The starting design was an antibody Fv set against an RNA-binding S4 domain-containing protein from Gammaproteobacteria. The structures and binding effects described here came from computation and were not measured in a lab.

Target: MAQNTNVTITGEYIELNKLLKFESLVDSGGHAKQVIADGLVFVNGEVATQTRKKIINGDVVEFNGEYLRIHAN

Starting Fv: VH: QVQLQQSGAEVKKPGESLKISCEASGYTFTFYSIGWVRQMPGKGLEWMGIIRIRNSDTRYSPPFQGQVTITADRSITTAYLEWSSLKASDTAMYYCARSKSWNSSSGLAPWGQGTLVTVSS VL: DIQMTQSPDSLAVSLGERATINCESSQTLFFEIFKKNYLAWYQQKPGQPPKLLISWAKNRASGVPDRFSGSGSGTSFTLTISSLQAEDVAVYYCQQGLSGTITFGQGTRLEIK

This is the structural model for those sequences.
């Protein structure tokens, strides 16, 4: 069963690399950059190509079986 | 070069233990998962289970739950498949394969070369 | 528990002709969150490990020739080889990866007629 986590952001967006680190899906910003460059991260079903892709309310991010649902306050 | 190198063929007797290995190279081991697939002689592919390398979470196909143990050693980038007590029905080719996700799969690539296990008295 | 059934079990196709292999799942493989079908196709030649051909029902893996294509959605999927070549003789497997487990079809043996 896929892990489904709700992530609340306080601004309009969070950058993809920071989201992965903040959620502890990677150990460092360097790891975040590598997994994104390797095509291992999906946003709304499509492979992410930008390290700093802006992730907004309603987005779903997936990495290695972890699904993050993004909610803005 | 991304590669999975499996340990060599094994000839064993019923009741013996066995641990076969799958050594990964050419990529960052902890970013991925490793699955194990059985192919009995002349038969199709059977998924046995998978380990998420980052945190060692495992998931087994129901027929294999409690029958084998999947582990990994991150320090030598190696995954393992282990039996505590082999049966003649364990005679098969065993493959490891890399997955981008441990709980859903867009496909397994690459695959190891396979380890033939023969269990007979 | 998602079961995968391939058809036919074997087929023979003339060089240069179209080969079609079908795969049916007992449940939908369409994942609503990502709008994607969790279905893959593999080729296995004698004495070799399987090789990934198609992911996400229709996406060719790196290095796979254009003559291989995948189609379908939900519970019914098709692998098509548009112009069969001698090196395509193999067993082909479909695979579902939706439910946290992986299930393979029983395989389809493809031969040259």

H: and L: mark the binder's heavy and light chains, and residues without a prefix belong to the target. Numbering runs sequentially along each chain and follows no antibody scheme.

The heavy chain's CDR loops reached from the target helix carrying H31, Q34 and V35 across L40 to the loop at N64 and G65. The light chain, mostly through CDR-L1, lay over F42, V60, Y67 and their neighbors. Each design below was compared with its parent, the best design up to that point.

## Design 1: L:F31R

This swap put arginine in CDR-L1 where a phenylalanine had rested against Y67. The binder with L:F31R was predicted to be a much weaker hit than the parent, and it was dropped. No reliable pose emerged, so there were no new contacts to inspect. Either the missing ring or the added positive charge could have been responsible.

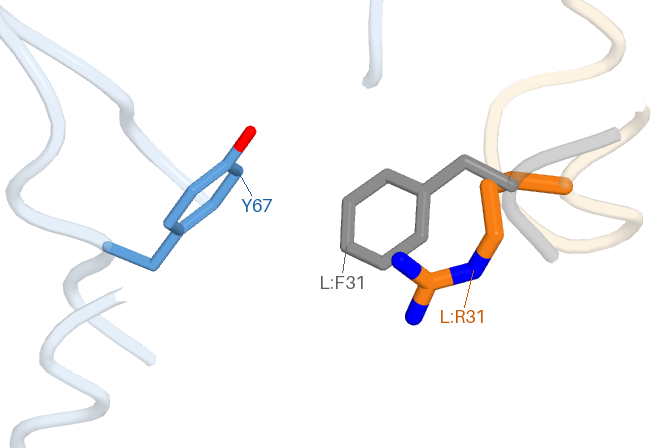
L:F31R is overlaid on the parent's pose near Y67, with the old side chain in gray, the new one in orange and the target in blue. Each close-up shows one of several predicted models, with close polar atoms joined by dashes; only those that persist from model to model count as bonds in the text.

## Design 2: L:F31D

The same phenylalanine beside Y67 became aspartate, which is short and negative. In this variant, the modelled bond with the target was far weaker than in the parent, again without a trustworthy pose. With both charges faring badly, a plausible reading was that this spot disliked a charged group, since partly burying one costs it favorable contact with water.

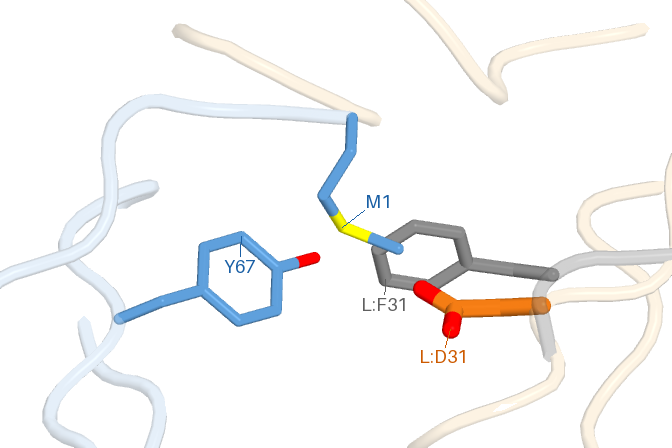
L:F31D is shown with target residues M1 and Y67.

## Design 3: L:F34L

L:F34, also in CDR-L1, nestled among F42, N44, G45, V60, E62 and Y67. Leucine in its place was predicted to be strongly unfavorable to binding, and the complex could not be modelled with confidence. Leucine is hydrophobic too, but it probably could not cover this broad patch as a flat aromatic ring did.

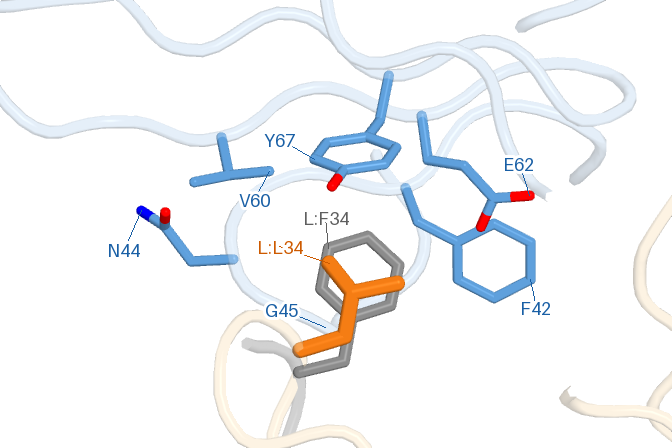
L:F34L is shown with F42, N44, G45, V60, E62 and Y67.

## Design 4: H:S101L

In CDR-H3, H:S101 sat against N64 and hydrogen-bonded to the backbone of G65. The binder with H:S101L came out as a far weaker predicted hit than the parent, with no dependable placement on the target. A bulky, branched side chain likely had too little room where the two loops approached each other. The starting design remained the parent.

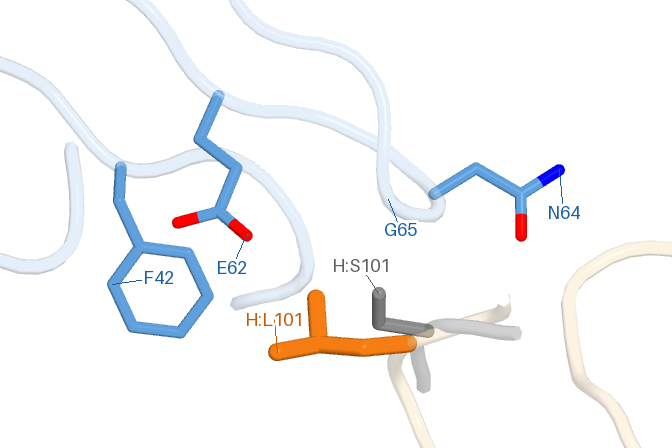
H:S101L is shown with F42, E62, N64 and G65.

## Design 5: H:N103D and L:I33L

H:N103 in CDR-H3 touched G65 and hydrogen-bonded to its backbone, while L:I33 in CDR-L1 lay against V60 and R69. With both swapped, the computed bond with the target was much stronger than in the parent, and this design became the new parent.

H:D103 only grazed A2, G65 and Y67, and L:L33 kept the isoleucine's partners. Leucine's different branching may have suited that surface, but the contacts did not explain the gain, and neither swap could be credited alone.

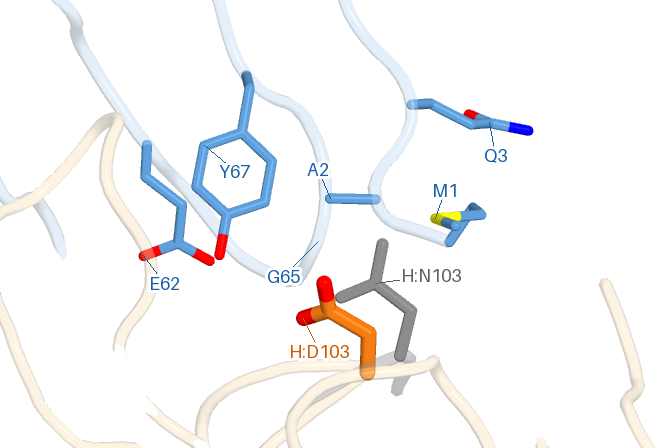
H:N103D, one of the two swaps, is shown with M1, A2, Q3, E62, G65 and Y67.

## Design 6: L:G100I

L:G100 in CDR-L3 made only glancing contact with M1. Isoleucine here appeared unfavorable to predicted binding and was not kept. It too merely brushed M1, although elsewhere H:D103 gained a hydrogen bond to Y67 and L:L33 reached that ring. The loop may have needed glycine's backbone freedom, which a beta-branched residue would take away with little packing in return.

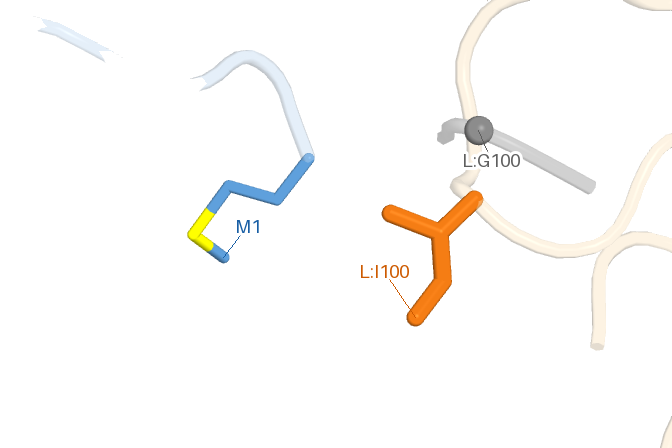
L:G100I is shown with M1.

## Design 7: L:L33F

Phenylalanine replaced the recently introduced leucine lying against V60 and R69. The binder with L:L33F was predicted to be a much weaker hit than the parent, so leucine stayed.

The new ring kept V60 but lost R69. Its neighbors suffered too: L:F31 left Y67 and L:F34 left F42, while L:F31 and H:S104 picked up M1. The larger side chain seemed to have disturbed how the whole of CDR-L1 was seated.

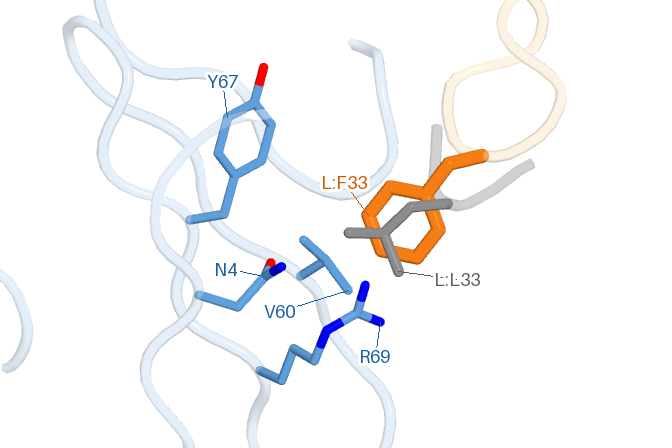
L:L33F is shown with N4, V60, Y67 and R69.

## Design 8: H:F31W and H:D103V

H:F31 in CDR-H1 fitted against H31, Q34, V35 and L40, and in this parent its backbone hydrogen-bonded to N64. H:D103 lightly touched A2, G65 and Y67. In the double variant, the predicted bond was far weaker than in the parent, and no convincing pose was found.

Tryptophan might have been too large for the space beside the helix, or valine might have distorted CDR-H3. The two effects could not be separated, and both swaps were discarded.

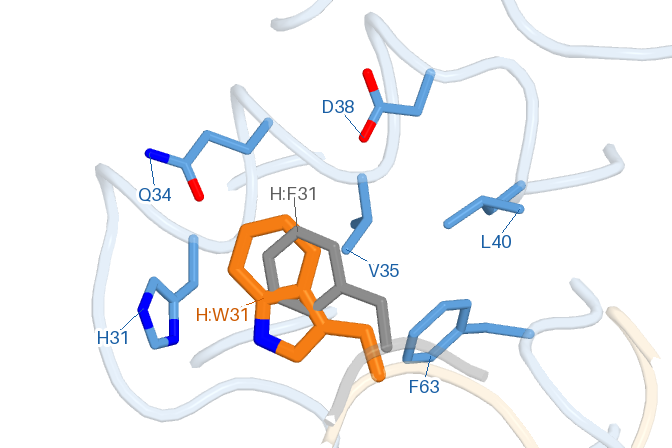
H:F31W is overlaid on the parent's pose with H31, Q34, V35, D38, L40 and F63.

## Design 9: H:K100A

H:K100 in CDR-H3 leaned on L40. Trimming it to alanine was computed to be unfavorable to binding, and the parent stood. Alanine scarcely reached L40 and N64, and new contacts from H:D103 and L:L33 to Y67 did not compensate. Lysine's long hydrocarbon stem had probably supplied useful packing, and its charge may have helped as well.

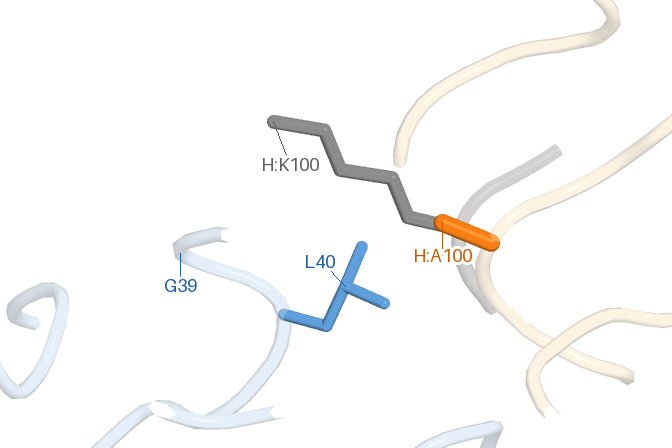
H:K100A is shown with G39 and L40.

## Design 10: H:Y32N

H:Y32 in CDR-H1 also rested on L40. The binder with asparagine there was a far weaker hit than the parent in the prediction, and it was set aside.

H:N32 still touched L40, but the loop's other contacts shifted. H:T28 met Q34 and hydrogen-bonded to D38, while H:F31 gained V26 and lost Q34, L40 and its backbone hydrogen bond to N64. A polar amide was perhaps a poor partner for the leucine, though the rearrangement made the cause hard to locate.

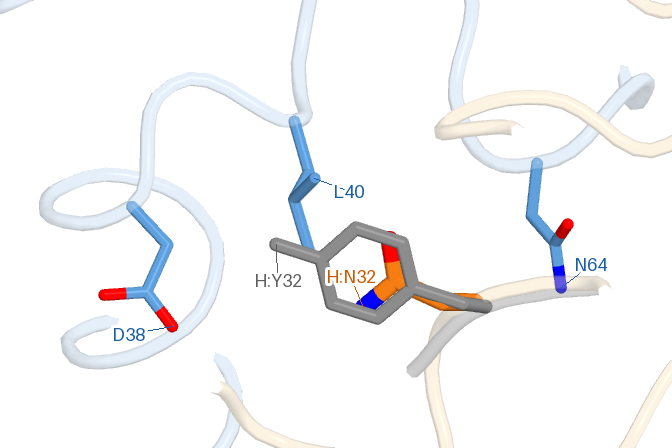
H:Y32N is shown with D38, L40 and N64.

## Design 11: H:W102Y

H:W102 in CDR-H3 engaged the target through a backbone hydrogen bond to N64. In the tyrosine variant, the modelled bond with the target was stronger than in the parent, and the swap was carried forward.

The backbone hydrogen bond survived, and the framework residue H:R74 gained a salt bridge with D27. The smaller ring may have let the heavy chain settle differently, but no direct side-chain contact accounted for the improvement.

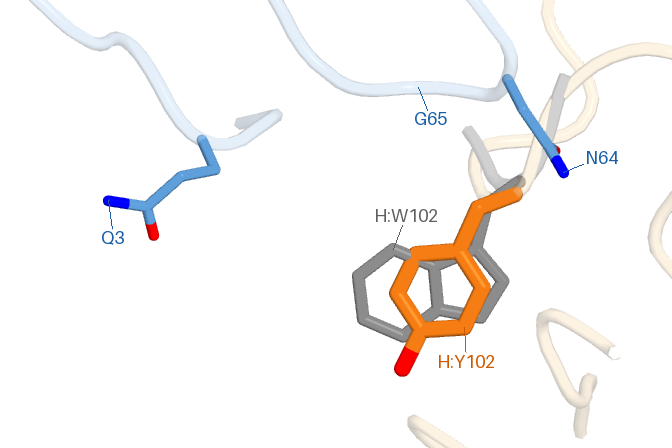
H:W102Y is shown with Q3, N64 and G65.

## Design 12: H:Y32T and H:D103P

This pair replaced the tyrosine on L40 and the aspartate that now just skimmed A2 and Y67. Together the swaps seemed inconsequential for predicted binding, and the parent was retained.

H:T32 kept contact with L40, and H:P103 only brushed M1. H:T28 gained V35 and hydrogen bonds to D38, while H:F31 lost Q34 and L40 and H:S33 lost its hydrogen bond to N64. Gains and losses may have cancelled. Threonine's methyl group could have suited L40 better than asparagine's amide had, but the proline and the different parent clouded that comparison.

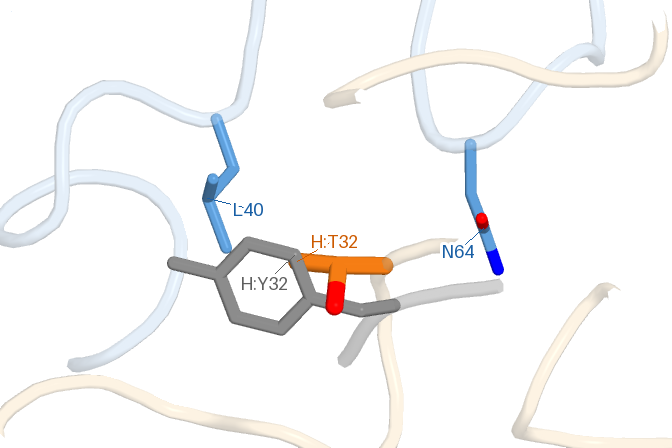
H:Y32T, one of the two swaps, is shown with L40 and N64.

## Design 13: L:Y38I

L:Y38 in CDR-L1 hydrogen-bonded to Y67, which an isoleucine side chain cannot do. The binder with L:Y38I was predicted to be a comparable hit to the parent and did not replace it.

Isoleucine made no lasting target contact, and L:K36 stopped packing against G45, while H:R54 gained a salt bridge with D27. The tyrosine's hydrogen bond was apparently worth little, or else the new salt bridge offset its loss.

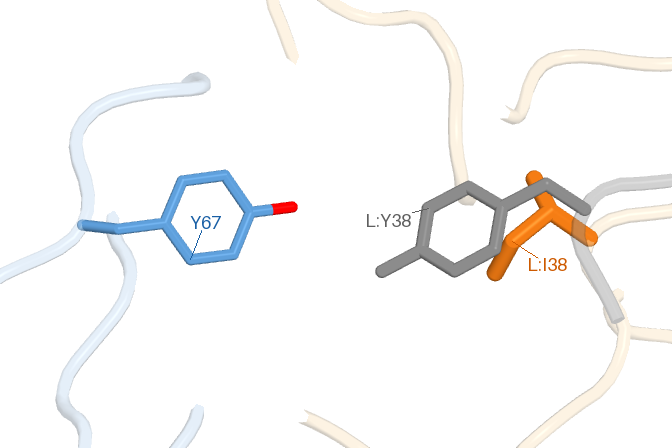
L:Y38I is shown with Y67.

## Design 14: L:F31N

L:F31, which in this parent lay against both M1 and Y67, became asparagine. The computed bond with the target was about as strong as in the parent, which stayed in place.

L:N31 hardly touched Y67, but L:L33 moved into contact with it and may have filled in. The ring was thus dispensable here, suggesting that charge had been the trouble with arginine and aspartate, although those were tested in the starting design.

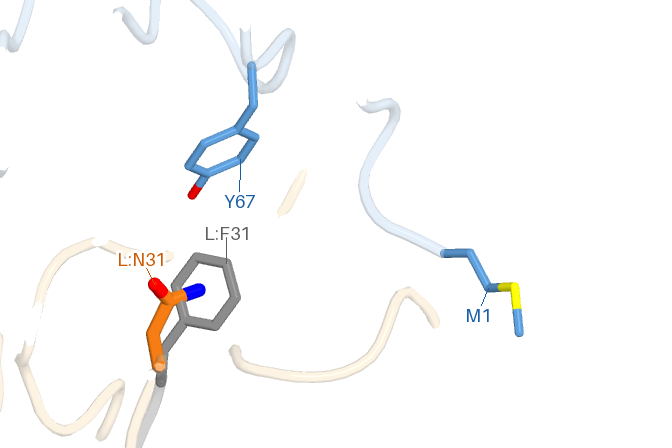
L:F31N is shown with M1 and Y67.

## Design 15: H:S33Y

H:S33 in CDR-H1 hydrogen-bonded to N64. Tyrosine, placed in the parent, was predicted to be highly unfavorable to binding and gave no credible pose. It still offered a hydroxyl, but at the end of a large, rigid ring that probably could not fit so close to N64.

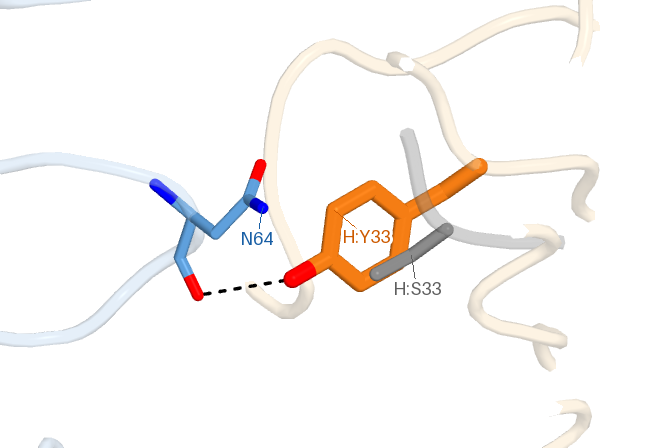
H:S33Y is shown with N64.

## Design 16: H:S33Q

The same serine, partner to N64, became the longer and more flexible glutamine. This binder was modelled as a much weaker hit than the parent, so serine stayed.

H:Q33 did hydrogen-bond to N64. However, in CDR-H2, H:R52 lost its packing against E66, and H:R54 lost both its packing and its hydrogen bond with L25. Meanwhile L:F31 gained A2 and L:L33 gained Y67. As with tyrosine, size was the likely problem: the extra length seemed to push the neighboring loop away.

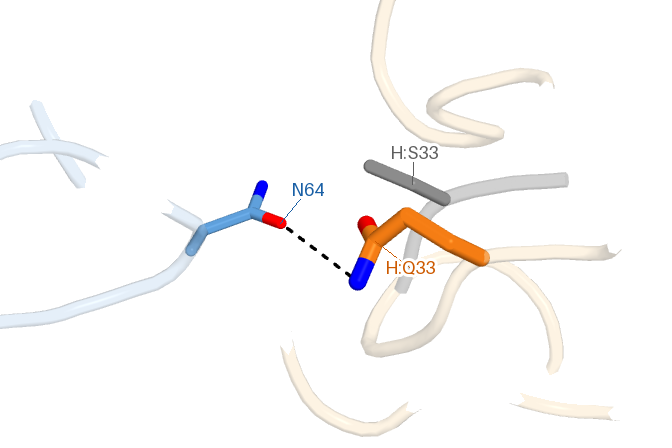
H:S33Q is shown with N64.

## Design 17: H:K100R

The CDR-H3 lysine against L40 became arginine, keeping its positive charge. In this variant, the predicted bond with the target was stronger than in the parent, and the swap was kept.

H:R100 lay against both L40 and F42, hydrogen-bonded to the L40 backbone and formed a salt bridge with E62. Its longer reach and flat guanidinium group probably allowed all these contacts at once, in keeping with alanine's poor showing. H:S101 lost its hydrogen bond to G65, so that bond was apparently expendable.

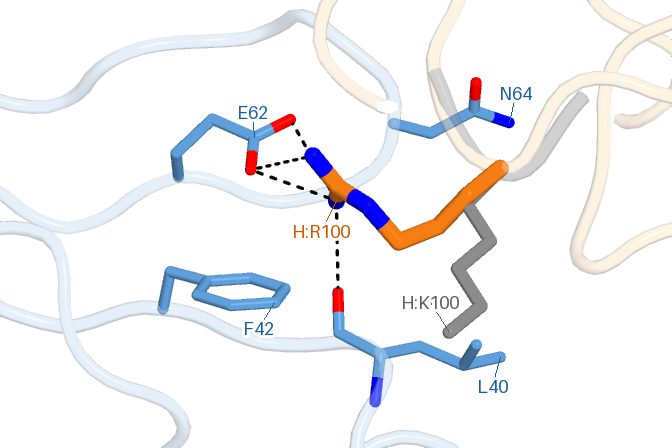
H:K100R is shown with L40, F42, E62 and N64.

## The best design

Design 17 was the best overall, carrying H:K100R, H:W102Y, H:N103D and L:I33L. It was predicted to bind far better than the starting Fv, with a confidently modelled interface. In it, H:D103 hydrogen-bonded to Y67 but sat near the like charge of E62.

Final Fv: VH: QVQLQQSGAEVKKPGESLKISCEASGYTFTFYSIGWVRQMPGKGLEWMGIIRIRNSDTRYSPPFQGQVTITADRSITTAYLEWSSLKASDTAMYYCARSRSYDSSSGLAPWGQGTLVTVSS VL: DIQMTQSPDSLAVSLGERATINCESSQTLFFELFKKNYLAWYQQKPGQPPKLLISWAKNRASGVPDRFSGSGSGTSFTLTISSLQAEDVAVYYCQQGLSGTITFGQGTRLEIK

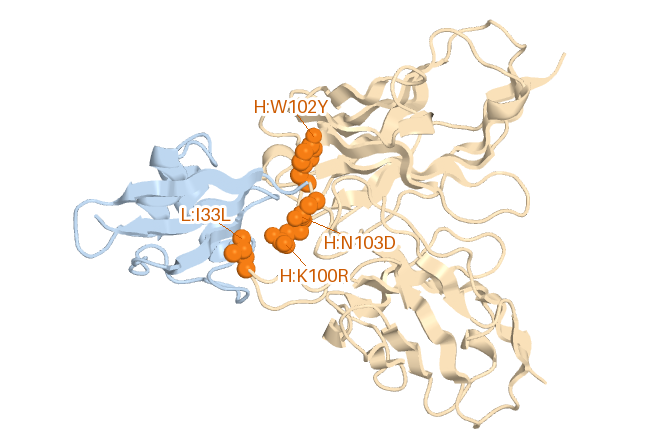
The whole final complex is shown with the target in pale blue, the binder in pale orange and the side chains that differ from the start as orange spheres.

## What this target wants

The predictions favored an aromatic ring at L:34 over the patch around F42, V60 and Y67, with a medium aliphatic residue at L:33 against V60 and R69. At H:100 they favored arginine, which spanned L40, F42 and E62. Around N64 they favored small serines at H:33 and H:101, along with tyrosine over tryptophan at H:102.

H:F31 against the helix and H:Y32 on L40 also carried the modelled interface. So did H:R52, H:R54, H:R74, L:K36 and L:W56, though these were never varied. Several of them offered positive charge to the target's acidic D27, E46 and E66.

The swaps to avoid, by these predictions, were bulk at H:33, H:101 or L:33, charge at L:31, leucine at L:34, alanine at H:100, asparagine at H:32 and isoleucine at L:100. There was more latitude at L:38 and, for a neutral residue, at L:31.